Student: The target is serine/threonine-protein phosphatase 6 regulatory subunit 2-like, from Mesangiospermae.

Target sequence: MFVVAFFFFFLQVETILDKDSYTLEELLDEDEIIQECKALNNRLINFLREKPQVEQLLRYIVEEADSDAEKKRTIKFPFIACEIFTCEVDIILRTLVDDRELMDLLFSFLEPDRNHSTQLAGYFSKVVICLLMRKTMPFMNYIQVSNLPY

Starting minibinder: QEPPFSFEELKRFFREHEDKFDAFIERVEAIVEAAEEEVEEEEDEEDESEEEKEEKKQAAEQMRGLLDLLLALKALLEAEQ

Co-folded model of the target and the binder:
Amino acid sequence: MFVVAFFFFFLQVETILDKDSYTLEELLDEDEIIQECKALNNRLINFLREKPQVEQLLRYIVEEADSDAEKKRTIKFPFIACEIFTCEVDIILRTLVDDRELMDLLFSFLEPDRNHSTQLAGYFSKVVICLLMRKTMPFMNYIQVSNLPY
Amino acid sequence: QEPPFSFEELKRFFREHEDKFDAFIERVEAIVEAAEEEVEEEEDEEDESEEEKEEKKQAAEQMRGLLDLLLALKALLEAEQ
């Protein structure tokens, strides 16, 4: 019974991916999303690695939600986004570090005029540590060309 | 597979761009200090649950961890062989 229950959970992500259209949010809302990323589910990874998905994952981490946003947007999705990046799936991290616009978005969290939510600072820090450990030279190259205020 | 860089390449890169790296560290440090101050000030807040206070404390500790790693990397890259 437990083995069947585990396979049923893995099928939920596949069921979403089989639809004619689906959203990133549908996938993020599935309980098994992180486990599927760690398992390197090819179909899931090929969706997540595309620039629009990486961009949206970053926005969950670096942008505060609107004051009337639901708890999924304010609590769950920032957490899941951080967990996806810290799975350290190479192709997802490469989309991020190879795109100047995405790196600028990530590090916009450090802009002085931003409201720096402490909880989002924690997620930001986990992602940056991951880049520093796994993508050291691309990270250092970004620092060279960045326009971060002094 | 071969590593994408050598340690000597990283040291050379750091020396050439030390001012940018230091600016990055200063920005991270400012956010760490603000987050830690928020955690200290909110110990007495009755509006927040203990879970919310603990989550903020863990987030501030994570940001401190990033700062510590950056400072350790800087020290390593400045060291003579």

All structures here, and all verdicts on how a change affects binding, are computed rather than measured.

What does A23G/F24Y/L66V do to the binder?

Tutor: In binder helix 1, Ala23 grazes target Tyr150, and Phe24 sits among target Phe107, Leu110, Phe139, Ile143 and Leu148. In helix 2, Leu66 lies against target Ser125, Val128 and Ile129. The mutant is predicted to bind far more weakly, with no reliable placement. A buried hydroxyl, a shortened side chain or a helix-loosening glycine could each be responsible.

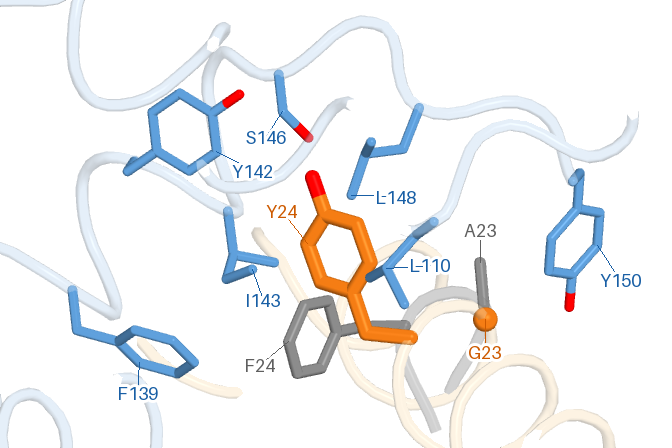
F24Y and A23G overlaid on the earlier pose near target Phe139, Ile143 and Tyr150, with old side chains gray, new ones orange and target residues blue. The close-ups each come from a single predicted structure, whose polar contacts are dashed; the description keeps to bonds found in a majority of the models.

Student: What about A60E/M63R/L70F?

Tutor: Along binder helix 2, Ala60 brushes target Thr118, Met63 rests on target Ala121, Phe124 and Ser125, and Leu70 meets target Leu132. This is expected to hurt badly. No trustworthy complex emerges, though burying a charge in place of methionine is a plausible cause.

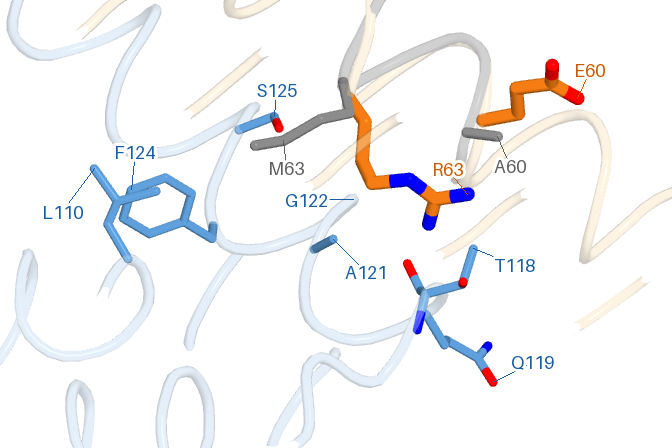
M63R and A60E overlaid on the earlier pose near target Thr118, Ala121 and Phe124.

Student: And E38Q/Q62L/L66E?

Tutor: Binder Glu38 hydrogen-bonds to target Thr118, Gln62 touches target Gly122 and Lys126, and Leu66 covers target Val128 and Ile129. The combination is computed to be very unfavorable, and its pose is uncertain. Glutamate probably suits that greasy patch poorly, but its effect is not isolated.

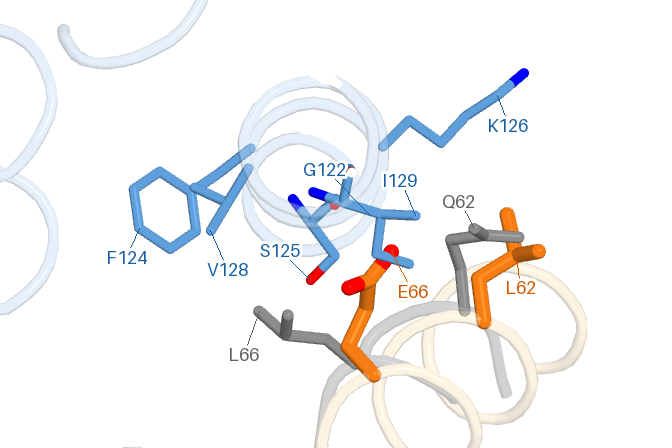
L66E and Q62L overlaid on the earlier pose near target Lys126, Val128 and Ile129.

Student: How does K20Y/F24G/L70K fare?

Tutor: Binder Lys20 touches target Ile143 and hydrogen-bonds to the backbone of target Ser146, while Phe24 and Leu70 make their nonpolar contacts. The changes are predicted to diminish binding sharply, leaving no dependable pose. Glycine would vacate the ring's pocket, although the other changes may also cost something.

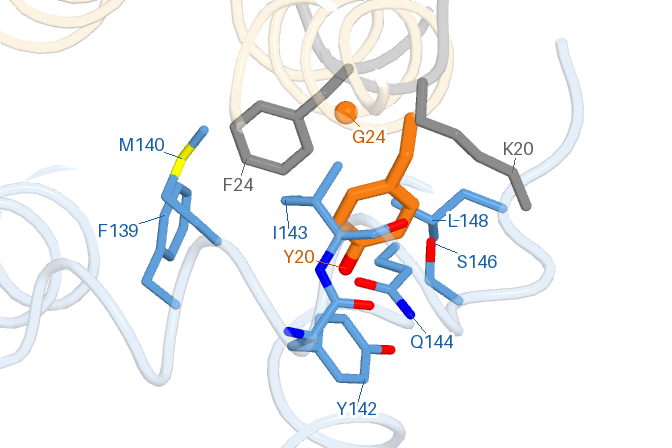
F24G and K20Y overlaid on the earlier pose near target Phe139, Ile143 and Ser146.

Student: What happens with S6D/E55D/Q62E?

Tutor: Binder Ser6, in a loop, has no lasting contact. Glu55 in helix 2 hydrogen-bonds to target Gln119, and Gln62 meets target Gly122 and Lys126. This is predicted to boost binding and becomes the incumbent. Asp6 stays free, Asp55 only skims target Gln119, and Glu62 lies against target Lys126. Charge attraction may help there, though no salt bridge appears and the credit cannot be divided.

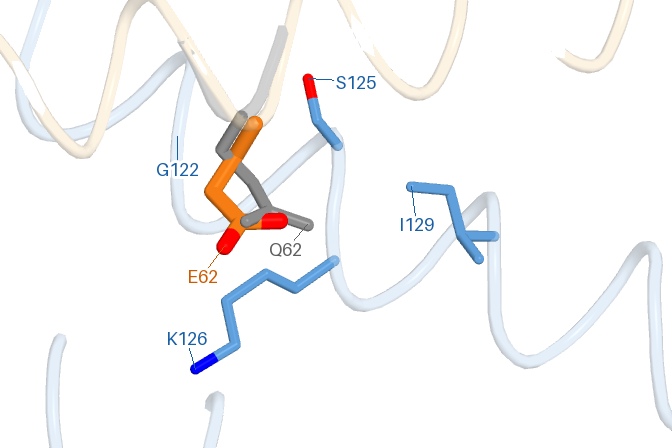
Q62E beside target Gly122, Ser125 and Lys126.

Student: Suppose that incumbent takes K20M/E62Y?

Tutor: Binder Lys20 bonds to the backbone of target Ser146, and Glu62 contacts target Lys126. The mutant is far inferior by the score and cannot be placed reliably. Losing either charged group might explain it.

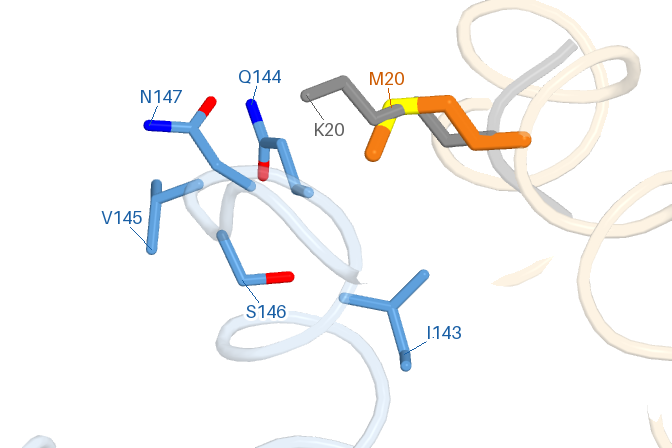
K20M near target Ile143, Gln144 and Ser146.

Student: What of E38R/A59D/E62K?

Tutor: Binder Glu38 and Ala59 both engage target Thr118, while Glu62 adjoins target Lys126. Much weaker binding is predicted, without a credible pose. Lysine could repel target Lys126, and the other changes could disrupt the fit around target Thr118.

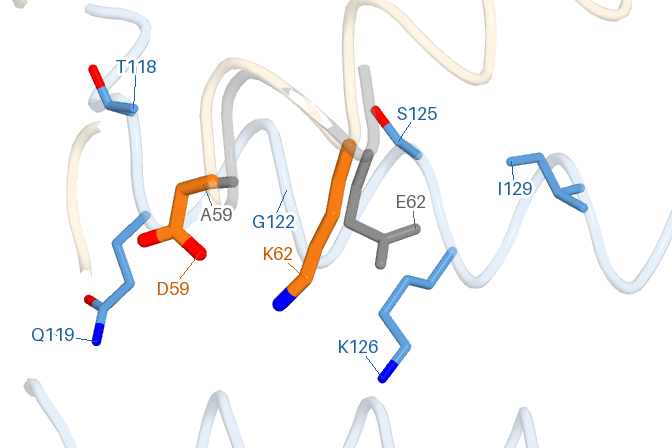
E62K and A59D near target Thr118, Gln119 and Lys126.

Student: And F13N alone?

Tutor: Phe13, in binder helix 1, leans on target Met137 and Asn141. The change is expected to help and is carried forward. Asparagine only brushes those residues and target Gln144, while binder Glu2 nears the like-charged target Asp90. A polar residue may suit this partly polar edge, but the contacts do not explain the gain.

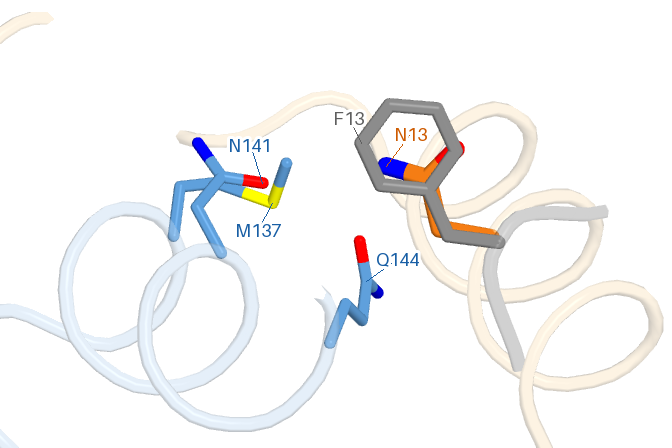
F13N beside target Met137, Asn141 and Gln144.

Student: How about R27I/D55S/A60Q?

Tutor: Arg27, in binder helix 1, hydrogen-bonds to the backbone of target Leu110 and lies against target Leu110, Pro112 and Tyr150. Asp55 and Ala60 graze target Gln119 and Thr118, respectively. The set is computed to be strongly unfavorable. Ile27 touches target Leu110, Leu148 and Tyr150, and Ser55 bonds to target Gln119, but these apparently cannot replace arginine's backbone bond.

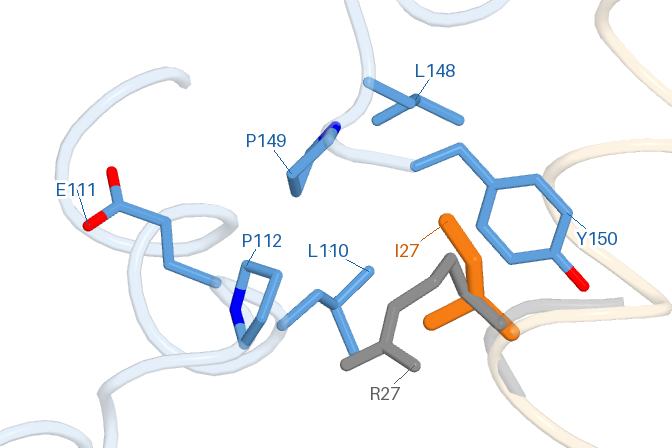
R27I near target Leu110, Pro112 and Tyr150.

Student: What does H17F/A59K do?

Tutor: Binder His17 rests on target Gln144, and Ala59 on target Thr118 and Gln119. The pair is predicted to diminish binding greatly. Phe17 adds target Met140, and Lys59 adds target Gly122 and Tyr123, so more contact need not be better. Lysine may crowd a spot suited to alanine.

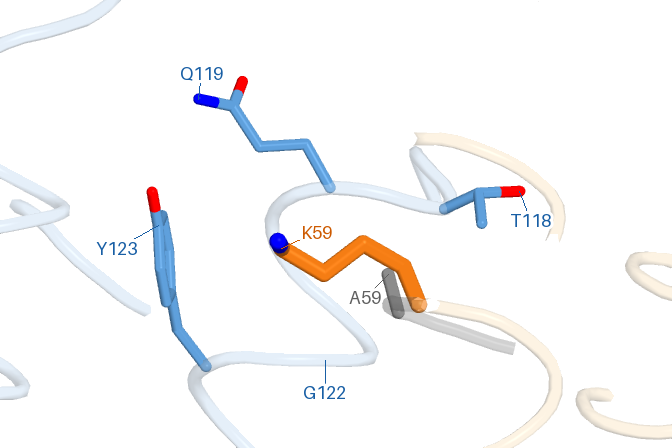
A59K among target Thr118, Gln119, Gly122 and Tyr123.

Student: And R27E/A60L?

Tutor: Binder Arg27 holds the backbone of target Leu110, and Ala60 skims target Thr118. This mutant is inferior by the score. Glu27 keeps only faint contacts, and Leu60 has no consistent partner. Glutamate cannot donate arginine's hydrogen bond, which probably contributes.

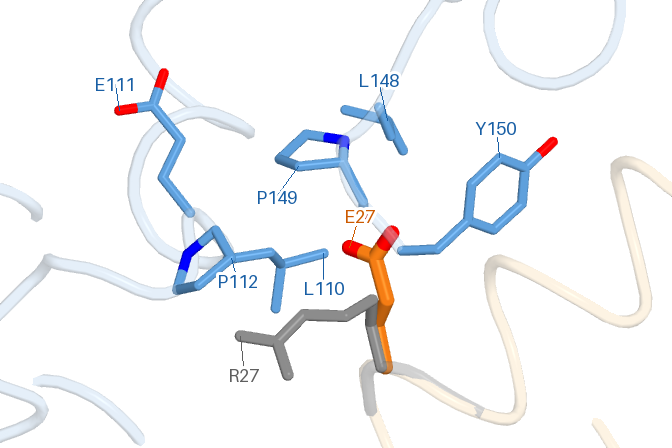
R27E near target Leu110, Pro149 and Tyr150.

Student: What comes of L66I?

Tutor: Binder Leu66 sits against target Ser125, Val128 and Ile129. The change is expected to hurt severely, and no convincing complex results. Isoleucine is similarly greasy but branches nearer the backbone, so shape seems to matter. That fits the earlier valine mutant too.

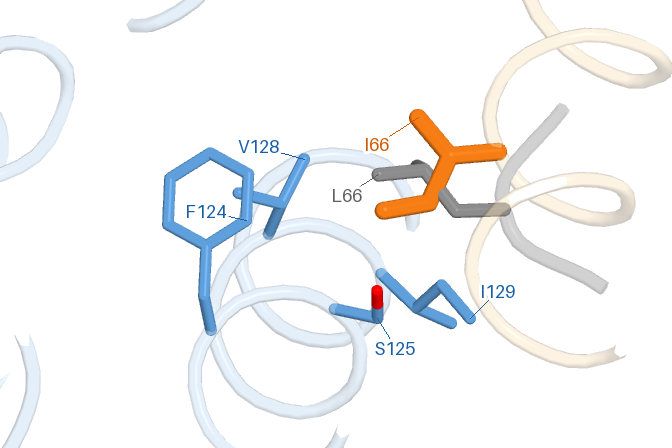
L66I beside target Ser125, Val128 and Ile129.

Student: How does R27K/D55E compare?

Tutor: Binder Arg27 spans target Leu110, Pro112 and Tyr150, while Asp55 brushes target Gln119. The mutant is predicted to bind much more weakly. Glu55 remains marginal, and Lys27 touches only target Leu110, without the backbone bond. Positive charge alone appears unable to replace arginine's reach and flat, hydrogen-bonding tip.

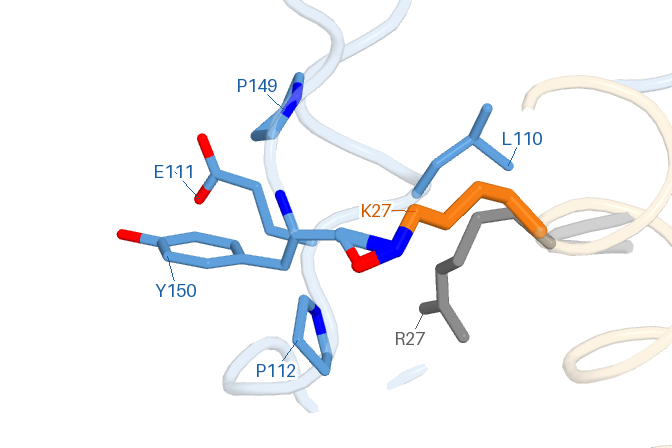
R27K near target Leu110, Pro112 and Tyr150.

Student: What about K20M by itself?

Tutor: Binder Lys20 lies along target Gln144 and bonds to the backbone of target Ser146. The change is computed to be highly unfavorable. Methionine retains the first contact but loses the bond, suggesting that lysine's amino group is what matters.

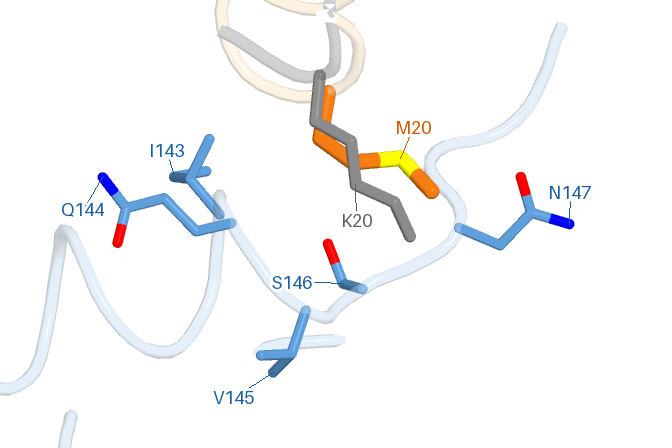
K20M beside target Gln144 and Ser146.

Student: And F14L/F24W/A35S?

Tutor: In binder helix 1, Phe14 has no regular target partner, Phe24 occupies its hydrophobic pocket, and Ala35 meets target Thr118. The result is markedly inferior by the score. Leu14 reaches target Met140, Trp24 adds target Val128, and Ser35 keeps its contact. The contacts offer no clear explanation, though tryptophan may be too bulky.

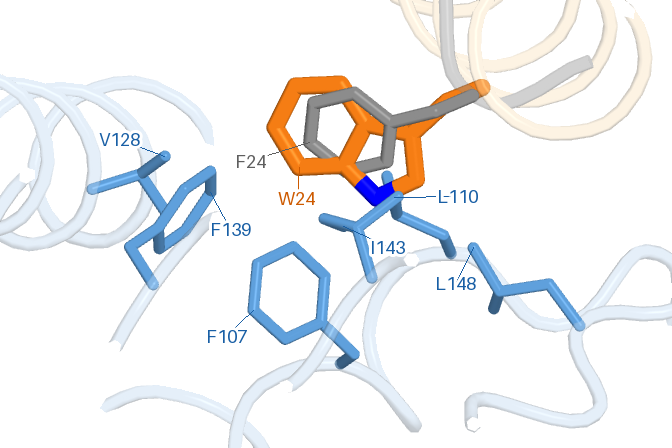
F24W among target Phe107, Leu110, Val128 and Phe139.

Student: What does F24H give?

Tutor: Binder Phe24 contacts target Phe107, Leu110, Phe139, Ile143 and Leu148. Histidine is predicted to diminish binding. It gains a hydrogen bond to target Tyr150 but loses target Leu110 and Phe139, so a smaller, polar ring probably fills the pocket less well.

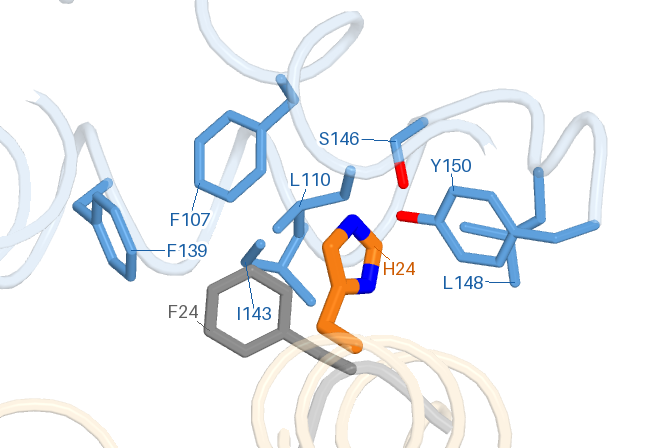
F24H among target Phe107, Ile143, Leu148 and Tyr150.

Student: How about I31V/E62H?

Tutor: Ile31, in binder helix 1, touches target Phe109 and Leu110, and Glu62 meets target Lys126. This mutant is predicted to bind more tightly and becomes the incumbent. Val31 now rests on target His116. His62 keeps target Lys126, and the backbones of binder His62 and Met63 hydrogen-bond to target Ser125. The helices may seat better, but neither change can be credited alone.

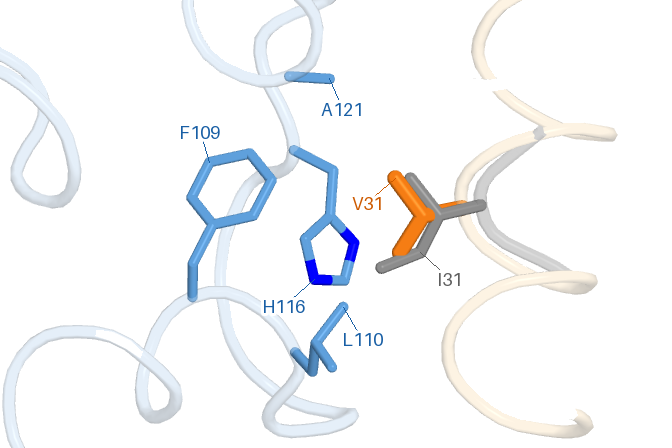
I31V near target Phe109, Leu110 and His116.

Student: Which design is best overall?

Tutor: That incumbent, which carries S6D/F13N/I31V/E55D/Q62H relative to the start. It is predicted to bind far more tightly than the starting design, with a confidently modelled interface.

Final sequence: QEPPFDFEELKRNFREHEDKFDAFIERVEAVVEAAEEEVEEEEDEEDESEEEKEDKKQAAEHMRGLLDLLLALKALLEAEQ

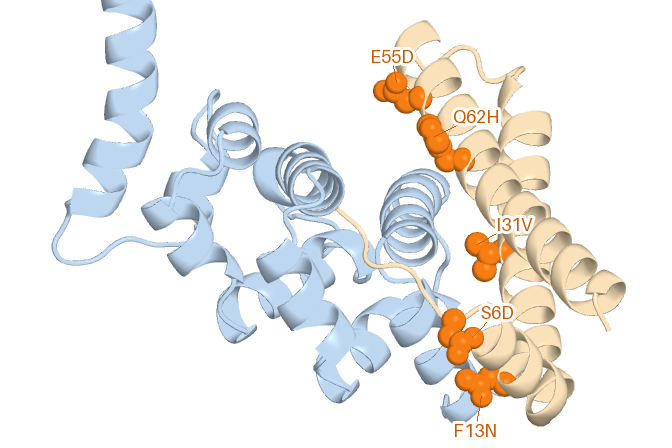
The whole final complex, with the target pale blue, the binder pale orange and side chains that differ from the start as orange spheres.

Student: So what does this target want from a binder?

Tutor: The predictions favor a closely fitted hydrophobic core: binder Phe24 in the pocket around target Phe107 and Phe139, Leu66 against target Val128 and Ile129, and probably Met63 on target Phe124. Beside it, they favor binder Lys20 and Arg27 donating hydrogen bonds to the target backbone at Ser146 and Leu110.

At the edge, they prefer binder Asn13, which bonds to target Asn141 in the final model. Binder Val31, His62 and a small Ala59 also look suitable, though that evidence comes from combined changes.

They argue against charge in the core, early branching at binder position 66, a larger or more polar ring at 24, and replacing the donors at 20 and 27. Even a conservative swap, or one that adds contacts, can weaken predicted binding.